Client: The target is a cysteine-rich CPCC domain-containing protein from Alphaproteobacteria.

Target sequence: MEDPRQFNIENGQGLLLCPSCGFPGYSDKPAYDERGGIVGTTICSCCLWEPGFDDDQLASVNAGDTILQSLKNYRAKLGTLQLGQGGRDRRPKDFNVERQLSVLFAIAPHVR

Starting nanobody, numbered sequentially along the chain: QVQLVESGGGLVQTGDSLRLSCAASGRTDSIITMGWFRQAPGKERELVAAIREIFGRTYYADFAKGRFTISRDNAKNMLYLRMSSLKPEDTAVYYCAANTSLENSYYPDYYDYWGQGTQVTVSS

In silico complex, binder last:
């Protein structure tokens, strides 16, 4: 049985890391409790991952998936991320997804 | 700068199906998430289902899981809610809404644009 609280991942500065892309400070409070992602808590400004929303198991892309499997499926698509027809990139100006993932996987190898 | 117009509401019987439609126009390229909300008499407006602009990601409130399906036709800028196995407690005004902010997709306060609503009444 997956414990959703394992997806509340902090770096050495106490910032919560997005479990999808590793963006530090993606949430100002833990977004996972014993029941799963707490919908309404945050949307990652880097990759648009929304706990409780993007890991909801009724969605067609999440049918029967664990939160971990949903994260893996979402992360696999990040290279194709398009932010609307008008082309506005909503990612922070200083993001570096390769570096973010390296730090994320070092701290939390269980979300790889 | 986004206009939303709902249609498809009506009076139906318990167990029936109904499809709601929402036509979106204007600056639709700014939309992150579209959603259906409902408001029953004496209750607060609540999320029914939402669909994210990217990857077709969907979310359903617990009462909608297994009975309702949200979908989008990007070519026509249409949002749909197919409701099946309707119950009297599904009676409400149903609203189409669009969210252009990066805050969350669950609470109605974060949705910037709203339709006028369409009444769904489910009789016993």
């Amino acid at each position: 049985m997956e414990d959703p609280r394992q997806f509340n991942i902090e770096n050495g500065q106490g910032l919560l890391l997005c479990p999808s892309c590793g963006f530090p400070g993606y949430s100002d409070k833990p977004a996972y409790d014993e029941r799963g992602g707490i919908v309404g808590t945050t949307i990652c400004s880097c990759c648009l991952w929304e706990p409780g929303f993007d890991d909801d198991q009724l969605a067609s892309v999440n049918a029967g998936d664990t939160i971990l499997q949903s994260l893996k499926n979402y992360r696999a698509k990040l290279g194709t991320l398009q932010l609307g027809q008008g082309g506005r990139d909503r990612r922070p100006k200083d993001f570096n997804v390769e570096r973010q993932l390296s730090v994320l996987f070092a701290i939390a190898p269980h979300v790889r | 700068q986004v206009q939303l117009v709902e249609s498809g509401g009506g009076l139906v019987q318990t167990g029936d199906s109904l499809r709601l439609s929402c036509a979106a126009s204007g600056r639709t390229d700014s939309i992150i998430t579209m959603g259906w909300f409902r408001q029953a008499p004496g209750k607060e407006r609540e999320l029914v289902a939402a669909i994210r602009e990217i990857f077709g990601r969907t979310y359903y409130a617990d009462f909608a899981k297994g009975r309702f399906t949200i979908s989008r036709d990007n070519a026509k800028n249409m949002l749909y809610l197919r409701m099946s196995s309707l119950k009297p407690e599904d009676t409400a005004v149903y609203y189409c809404a669009a969210n252009t902010s990066l805050e969350n997709s669950y609470y109605p306060d974060y949705y910037d644009y709203w339709g006028q609503g369409t009444q769904v009444t489910v009789s016993s």

Consultant: Every structure and binding effect here is a computer prediction, not a measurement.

Client: What happens in the first round, with T33I and R52K?

Consultant: The binder's Thr33 in CDR1 and Arg52 in CDR2 both rest against target Phe53. Arg52 also forms salt bridges with target Glu50 and Asp54 and hydrogen-bonds to the Leu48 backbone. The pair ranks about the same, so neither substitution is kept. Ile33 grazes target Ile43, while Lys52 reproduces arginine's contacts, suggesting that either positive side chain suits this acidic patch.

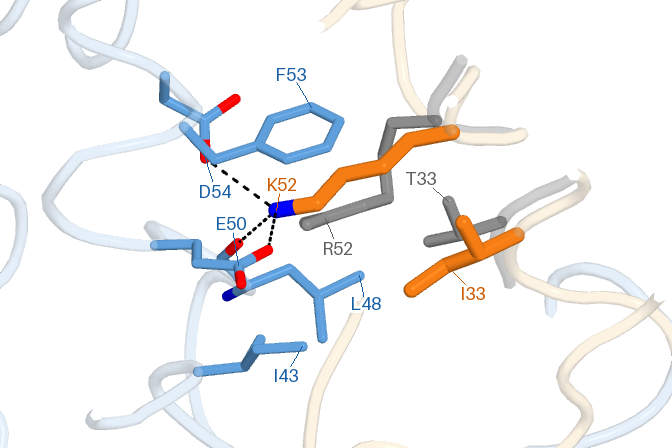
R52K and T33I, with old side chains gray, new ones orange, and target residues including Glu50, Phe53 and Asp54 blue. In every panel, a dashed line is a polar contact in that particular model; the text counts only contacts that most of the models share.

Client: What about I54Y with N104W?

Consultant: Binder Ile54 lies against target Leu48 and Leu81, and Asn104 in CDR3 hydrogen-bonds to the backbone of target Gly40. The predicted loss is large. No reliable binding pose emerges; the aromatic rings may be too bulky, but neither can be blamed individually.

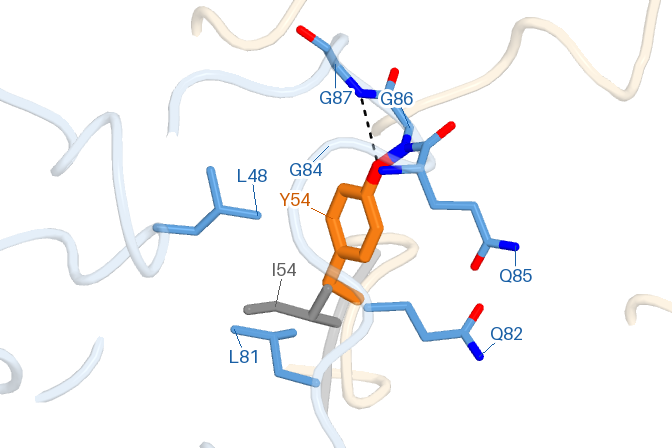
I54Y near target Leu48 and Leu81.

Client: And R52L on its own?

Consultant: This replaces the arginine that bridges target Glu50 and Asp54. It is expected to reduce affinity sharply. The complex cannot be modelled with confidence, plausibly because leucine leaves those carboxylates without a positive partner.

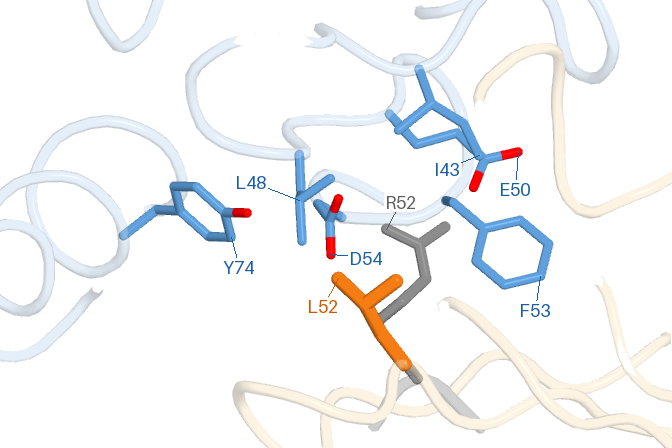
R52L beside target Leu48, Glu50, Phe53 and Asp54.

Client: How do R52F and S105T fare together?

Consultant: Like Arg52, binder Ser105 touches target Phe53 and Glu50, hydrogen-bonding to the latter through both backbone and hydroxyl. The variant ranks far worse, and the starting design stays. Its placement is uncertain. Losing the charge could be enough, so threonine's own effect is unknown.

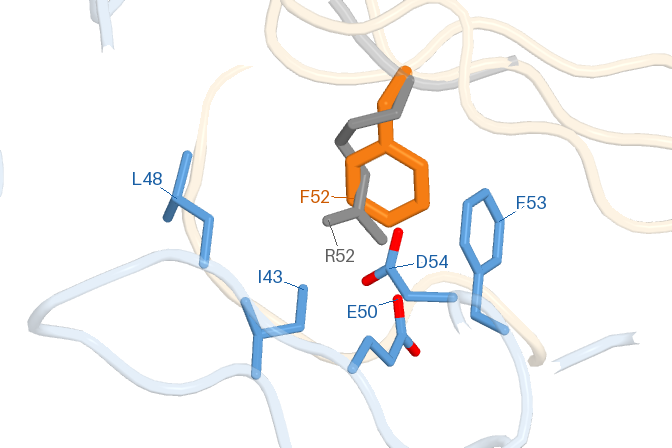
R52F laid onto the earlier design's pose, with target Glu50, Phe53 and Asp54.

Client: What does D29S with R52K do?

Consultant: Binder Asp29 only brushes target Gln85 and Gly86, while Arg52 holds the acidic patch. The modelled interface improves, making this the running best. Lys52 keeps the salt bridges and the hydrogen bond to target Leu48, and lies against Glu50 and Phe53. Ser29 remains peripheral. Such similar contacts do not explain the gain or show which substitution supplies it.

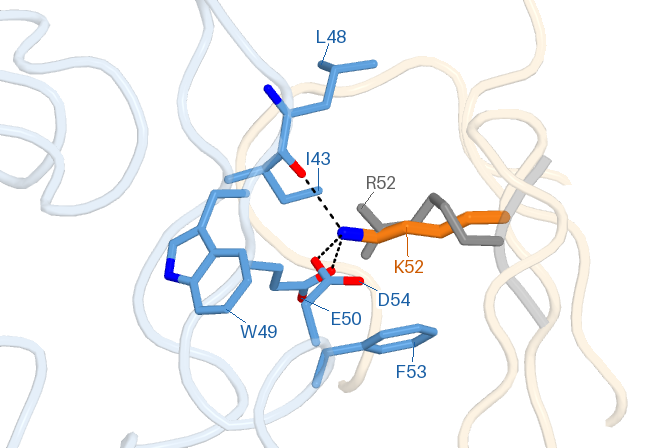
R52K among target Leu48, Glu50, Phe53 and Asp54.

Client: Building on that, what about S101V and Y106N?

Consultant: In CDR3, Ser101 skims target Ile43 and Tyr106 leans on target Val39. The modelled interaction gets much weaker. Val101 finds no stable partner, Asn106 still reaches Val39, and binder Ser30 loses a backbone hydrogen bond to target Arg90. A small amide may cover valine less well than a ring does, though Val101 could also disturb the loop.

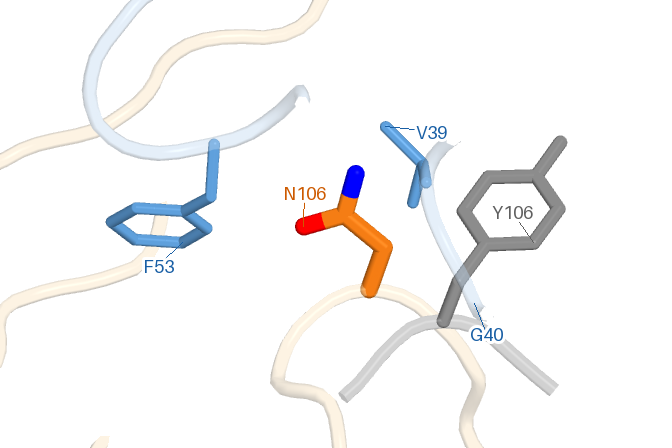
Y106N with target Val39, Gly40 and Phe53.

Client: What comes of K52N?

Consultant: Binder Lys52 now supplies the salt bridges to target Glu50 and Asp54. Replacing it brings a large predicted loss, with no dependable pose. Asparagine can hydrogen-bond but is short and neutral, so polarity alone seems insufficient here.

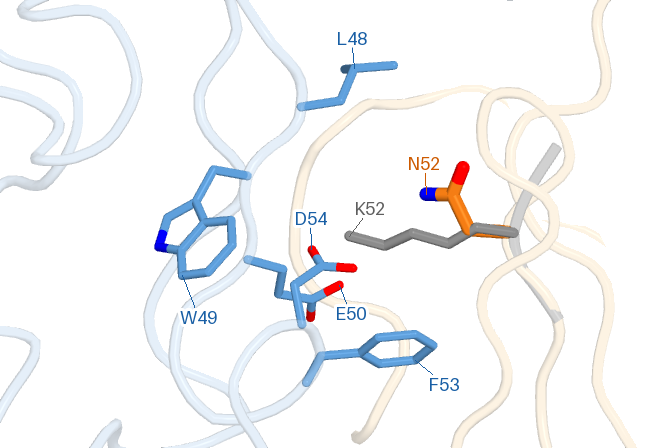
K52N superimposed on the earlier design's pose, with target Leu48, Glu50 and Asp54.

Client: How about L102I and Y106L?

Consultant: In the running best, Leu102 contacts target Ser45, and Tyr106 covers target Val39. This pair ranks worse. Ile102 touches target Ile43, Ser45, Leu48 and Arg90, and Leu106 retains Val39, but binder Ser30 again loses its bond to Arg90. Wider contact is no guarantee of improvement; losing the ring or adding a branch near the backbone may outweigh it.

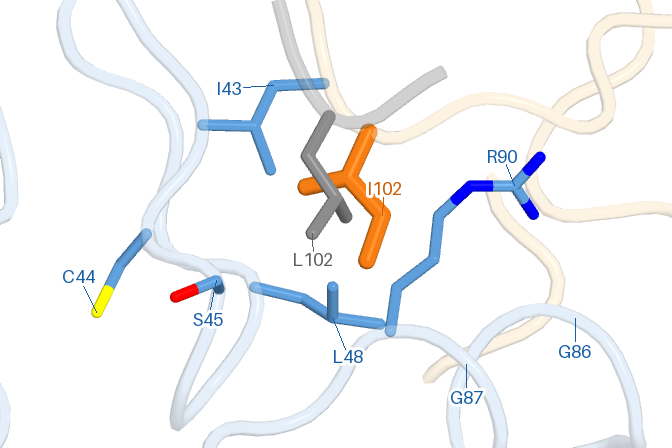
L102I amid target Ile43, Ser45, Leu48 and Arg90.

Client: What is predicted for S105L?

Consultant: Binder Ser105 hydrogen-bonds to target Glu50 and sits against Phe53. The modelled interface deteriorates. Leucine loses those contacts and only grazes target Thr42, Ile43 and Ser45, while binder Ser30's bond to target Arg90 disappears. The site probably needs a small hydrogen-bond donor.

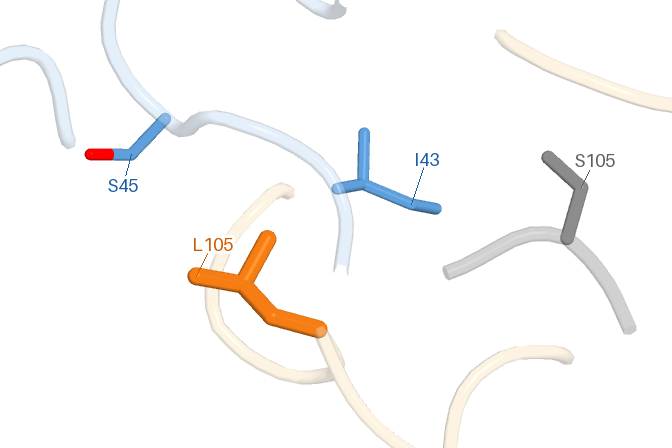
S105L near target Ile43 and Ser45, with the old binder laid onto the new pose.

Client: And S105E at the same position?

Consultant: The serine that bonds to target Glu50 now gives way to an acid. Predicted affinity falls steeply, and no trustworthy pose is found. A longer, negative side chain would probably crowd the site and repel Glu50.

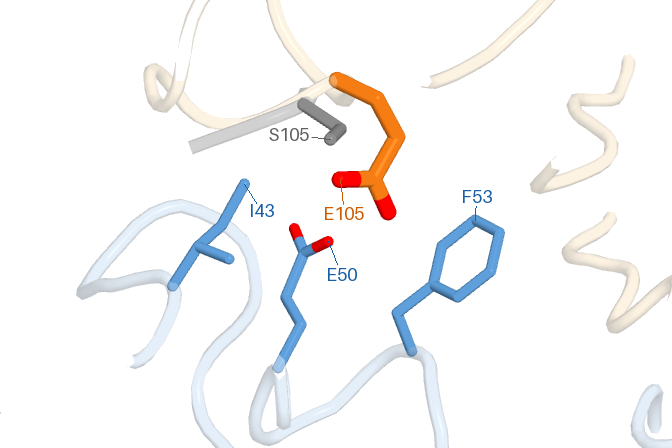
S105E beside target Ile43, Glu50 and Phe53.

Client: What does S30Q do in CDR1?

Consultant: Binder Ser30 reaches target Arg90 through a backbone hydrogen bond. Expected affinity is essentially unchanged, so the running best stands. Gln30 makes only glancing contact with target Gly87 and Arg90. The bond therefore looks dispensable, and is unlikely to explain the earlier losses by itself.

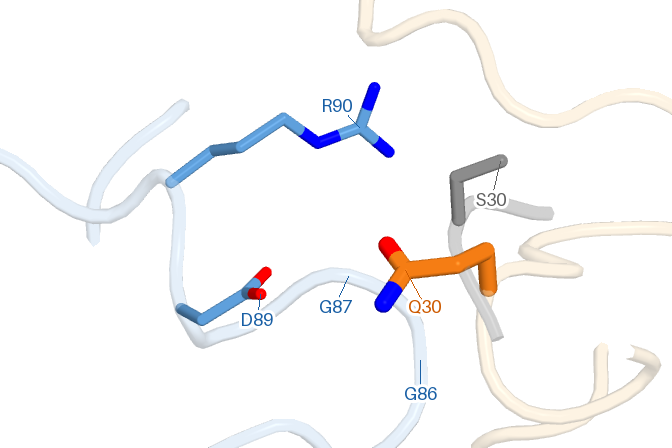
S30Q near target Gly87 and Arg90.

Client: How does the round with L102P and E103P go?

Consultant: Binder Leu102 touches target Ser45, and Glu103 pairs backbone to backbone with target Ile43. The design ranks far worse and cannot be placed reliably. Proline restricts the backbone and lacks an amide hydrogen, so adjacent prolines may distort the loop and break that pairing.

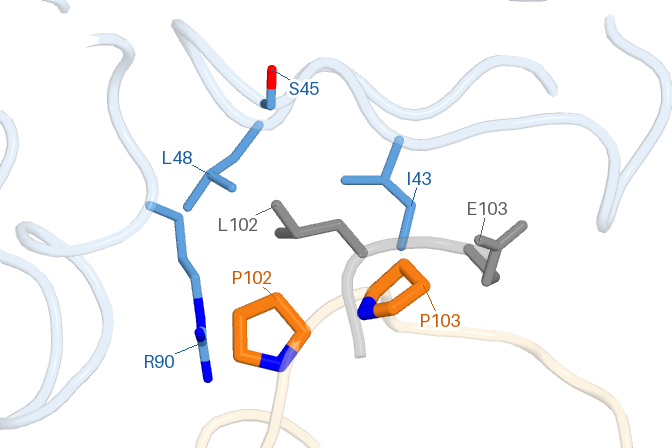
L102P and E103P with target Ile43, Ser45, Leu48 and Arg90.

Client: What about S30A with Y59H?

Consultant: Binder Ser30 bonds to target Arg90, while Tyr59 in CDR2 spreads across target Val39, Phe53 and Asp56. Together the substitutions are expected to reduce affinity. His59 gains a hydrogen bond to Asp56 but gives up Val39. Ala30 just brushes target Gly86, and binder Ile32 parts from Arg90. Reduced coverage by the smaller ring is a plausible cause, though not an isolated one.

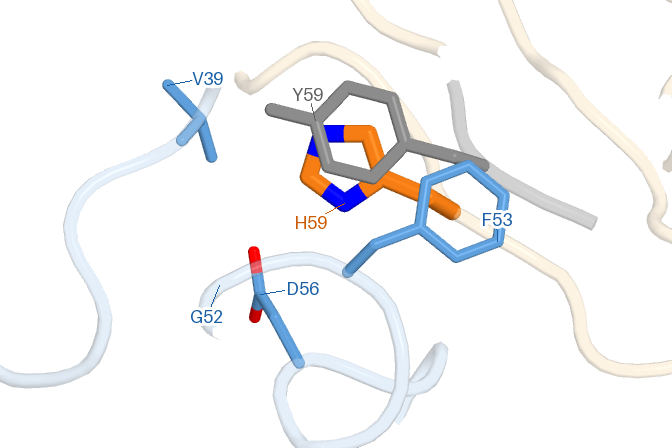
Y59H alongside target Val39, Phe53 and Asp56.

Client: And S29D with S30T?

Consultant: Binder Ser29, which skims target Gly84 through Gly86, reverts to aspartate, and Ser30 is again the partner of target Arg90. The ranking hardly moves, and both serines stay. The new residues touch the target only lightly; binder Ile32 loses Arg90, while binder Arg57 gains a hydrogen bond to target Ser60. This cautions against crediting the earlier gain to D29S alone.

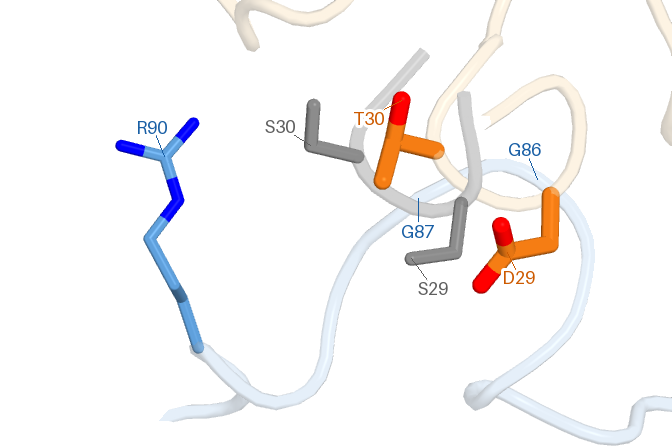
S29D and S30T near target Gly86, Gly87 and Arg90.

Client: What happens with R57N?

Consultant: Arg57 in CDR2 forms a salt bridge with target Asp54 and hydrogen-bonds to its backbone. The substitution gives a predicted gain and joins the running best. Asn57 hydrogen-bonds to Asp54, and binder Thr33 settles against target Phe53. With binder Lys52 already pairing with that acid, a compact neutral partner may fit better than a second long, positive one.

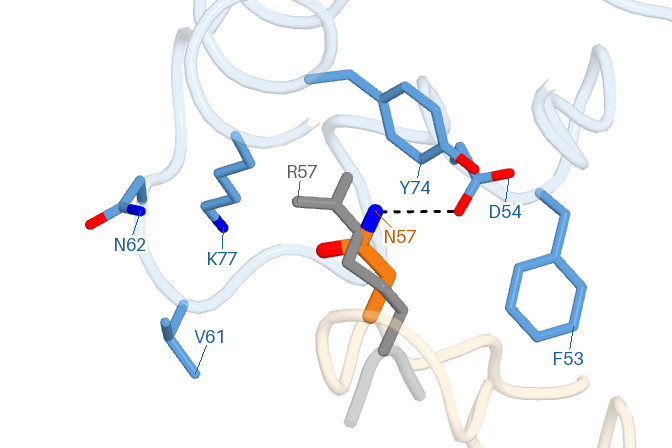
R57N beside target Phe53 and Asp54.

Client: How about S101R with L102G?

Consultant: Binder Ser101 grazes target Ile43, and Leu102 now rests on target Ser45 and Arg90. The modelled interaction gets stronger, so both substitutions are carried forward. Yet Arg101 has no persistent target contact, and Gly102 scarcely reaches Ile43. The contacts do not explain this result; loop flexibility or overall charge might contribute.

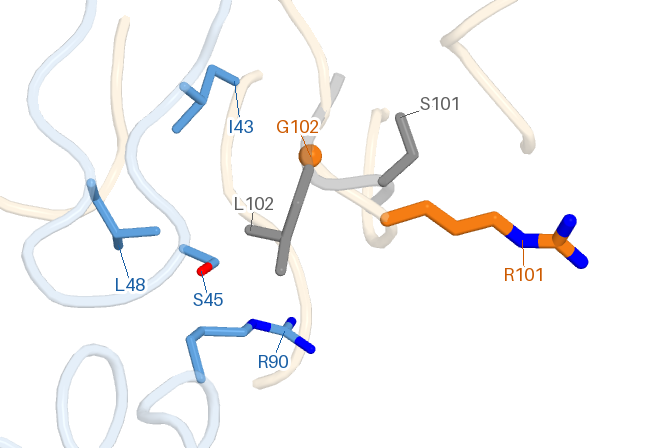
L102G and S101R with target Ile43, Ser45, Leu48 and Arg90.

Client: What do T100K and Y107S do?

Consultant: In CDR3, the backbone of Thr100 hydrogen-bonds to target Arg90, and Tyr107 lies over target Gly40. The result is a predicted loss. Neither new residue holds a steady contact, and binder Tyr59 leaves target Asp56, although binder Asn57 and Thr58 pick up target Gln57. Lysine near a positive arginine, removal of the ring, or both could be responsible.

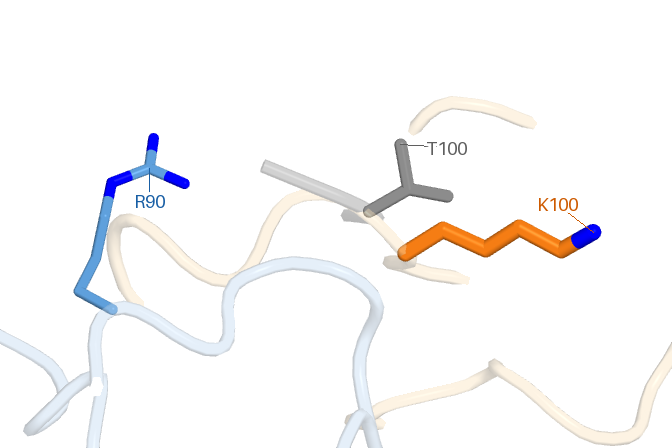
T100K with target Arg90.

Client: And N57S with Y59E?

Consultant: Binder Asn57 touches target Phe53 and bonds to Asp54, while Tyr59 covers target Val39, Phe53 and Asp56. This variant ranks worse. Ser57 preserves its predecessor's contacts, but Glu59 loses Val39 and puts negative charge near Asp56, making repulsion a likely contributor. Elsewhere, binder Tyr106 gains hydrogen bonds to the target backbone, but Asn104 loses its hydrogen bond to target Gly40 and Tyr107 its contact there.

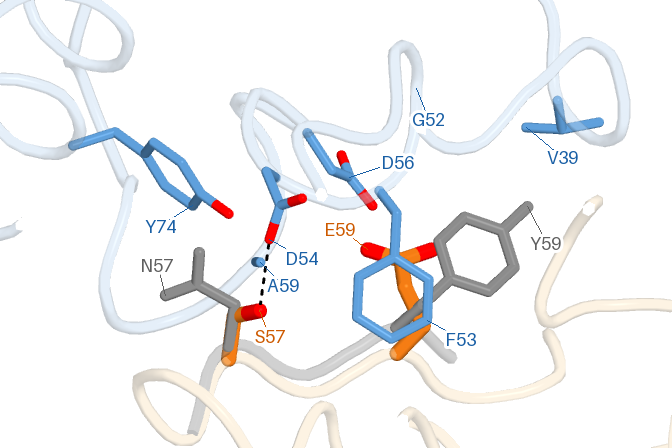
Y59E and N57S among target Val39, Phe53, Asp54 and Asp56.

Client: Which design is best overall?

Consultant: The one carrying D29S, R52K, R57N, S101R and L102G. It ranks far better than the start, and its interface is predicted with confidence.

Its sequence is: QVQLVESGGGLVQTGDSLRLSCAASGRTSSIITMGWFRQAPGKERELVAAIKEIFGNTYYADFAKGRFTISRDNAKNMLYLRMSSLKPEDTAVYYCAANTRGENSYYPDYYDYWGQGTQVTVSS

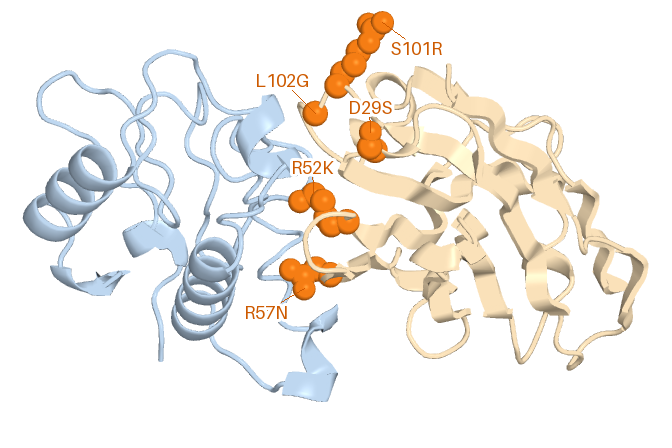
The whole final complex, with the target pale blue, the binder pale orange, and side chains that differ from the start as orange spheres.

Client: So what does this target want from a binder?

Consultant: The predictions favor an interface centred on target Glu50, Phe53 and Asp54. On the binder, that means lysine or arginine at 52 for the salt bridges, a small serine at 105 to hydrogen-bond with Glu50, and asparagine over arginine at 57.

Around that core, the preferred models keep binder Ile54 and Phe55 against the target's hydrophobic surface near Leu81, and tyrosines at 59, 106 and 107 over target Val39, Gly40 and Phe53. Binder Glu103 and Asn104 hold the target backbone at Ile43 and Gly40. Support here is less direct, since these positions change only in paired substitutions, and Phe55 never changes. Binder positions 29 and 30 look tolerant, and Arg101 with Gly102 is favored as a pair.

The predictions argue against a neutral residue at binder position 52 and a bulky or acidic one at 105. More tentatively, they disfavor an acid at 59, prolines at 102 and 103, large aromatics at 54 and 104, and trading the interface tyrosines for smaller side chains.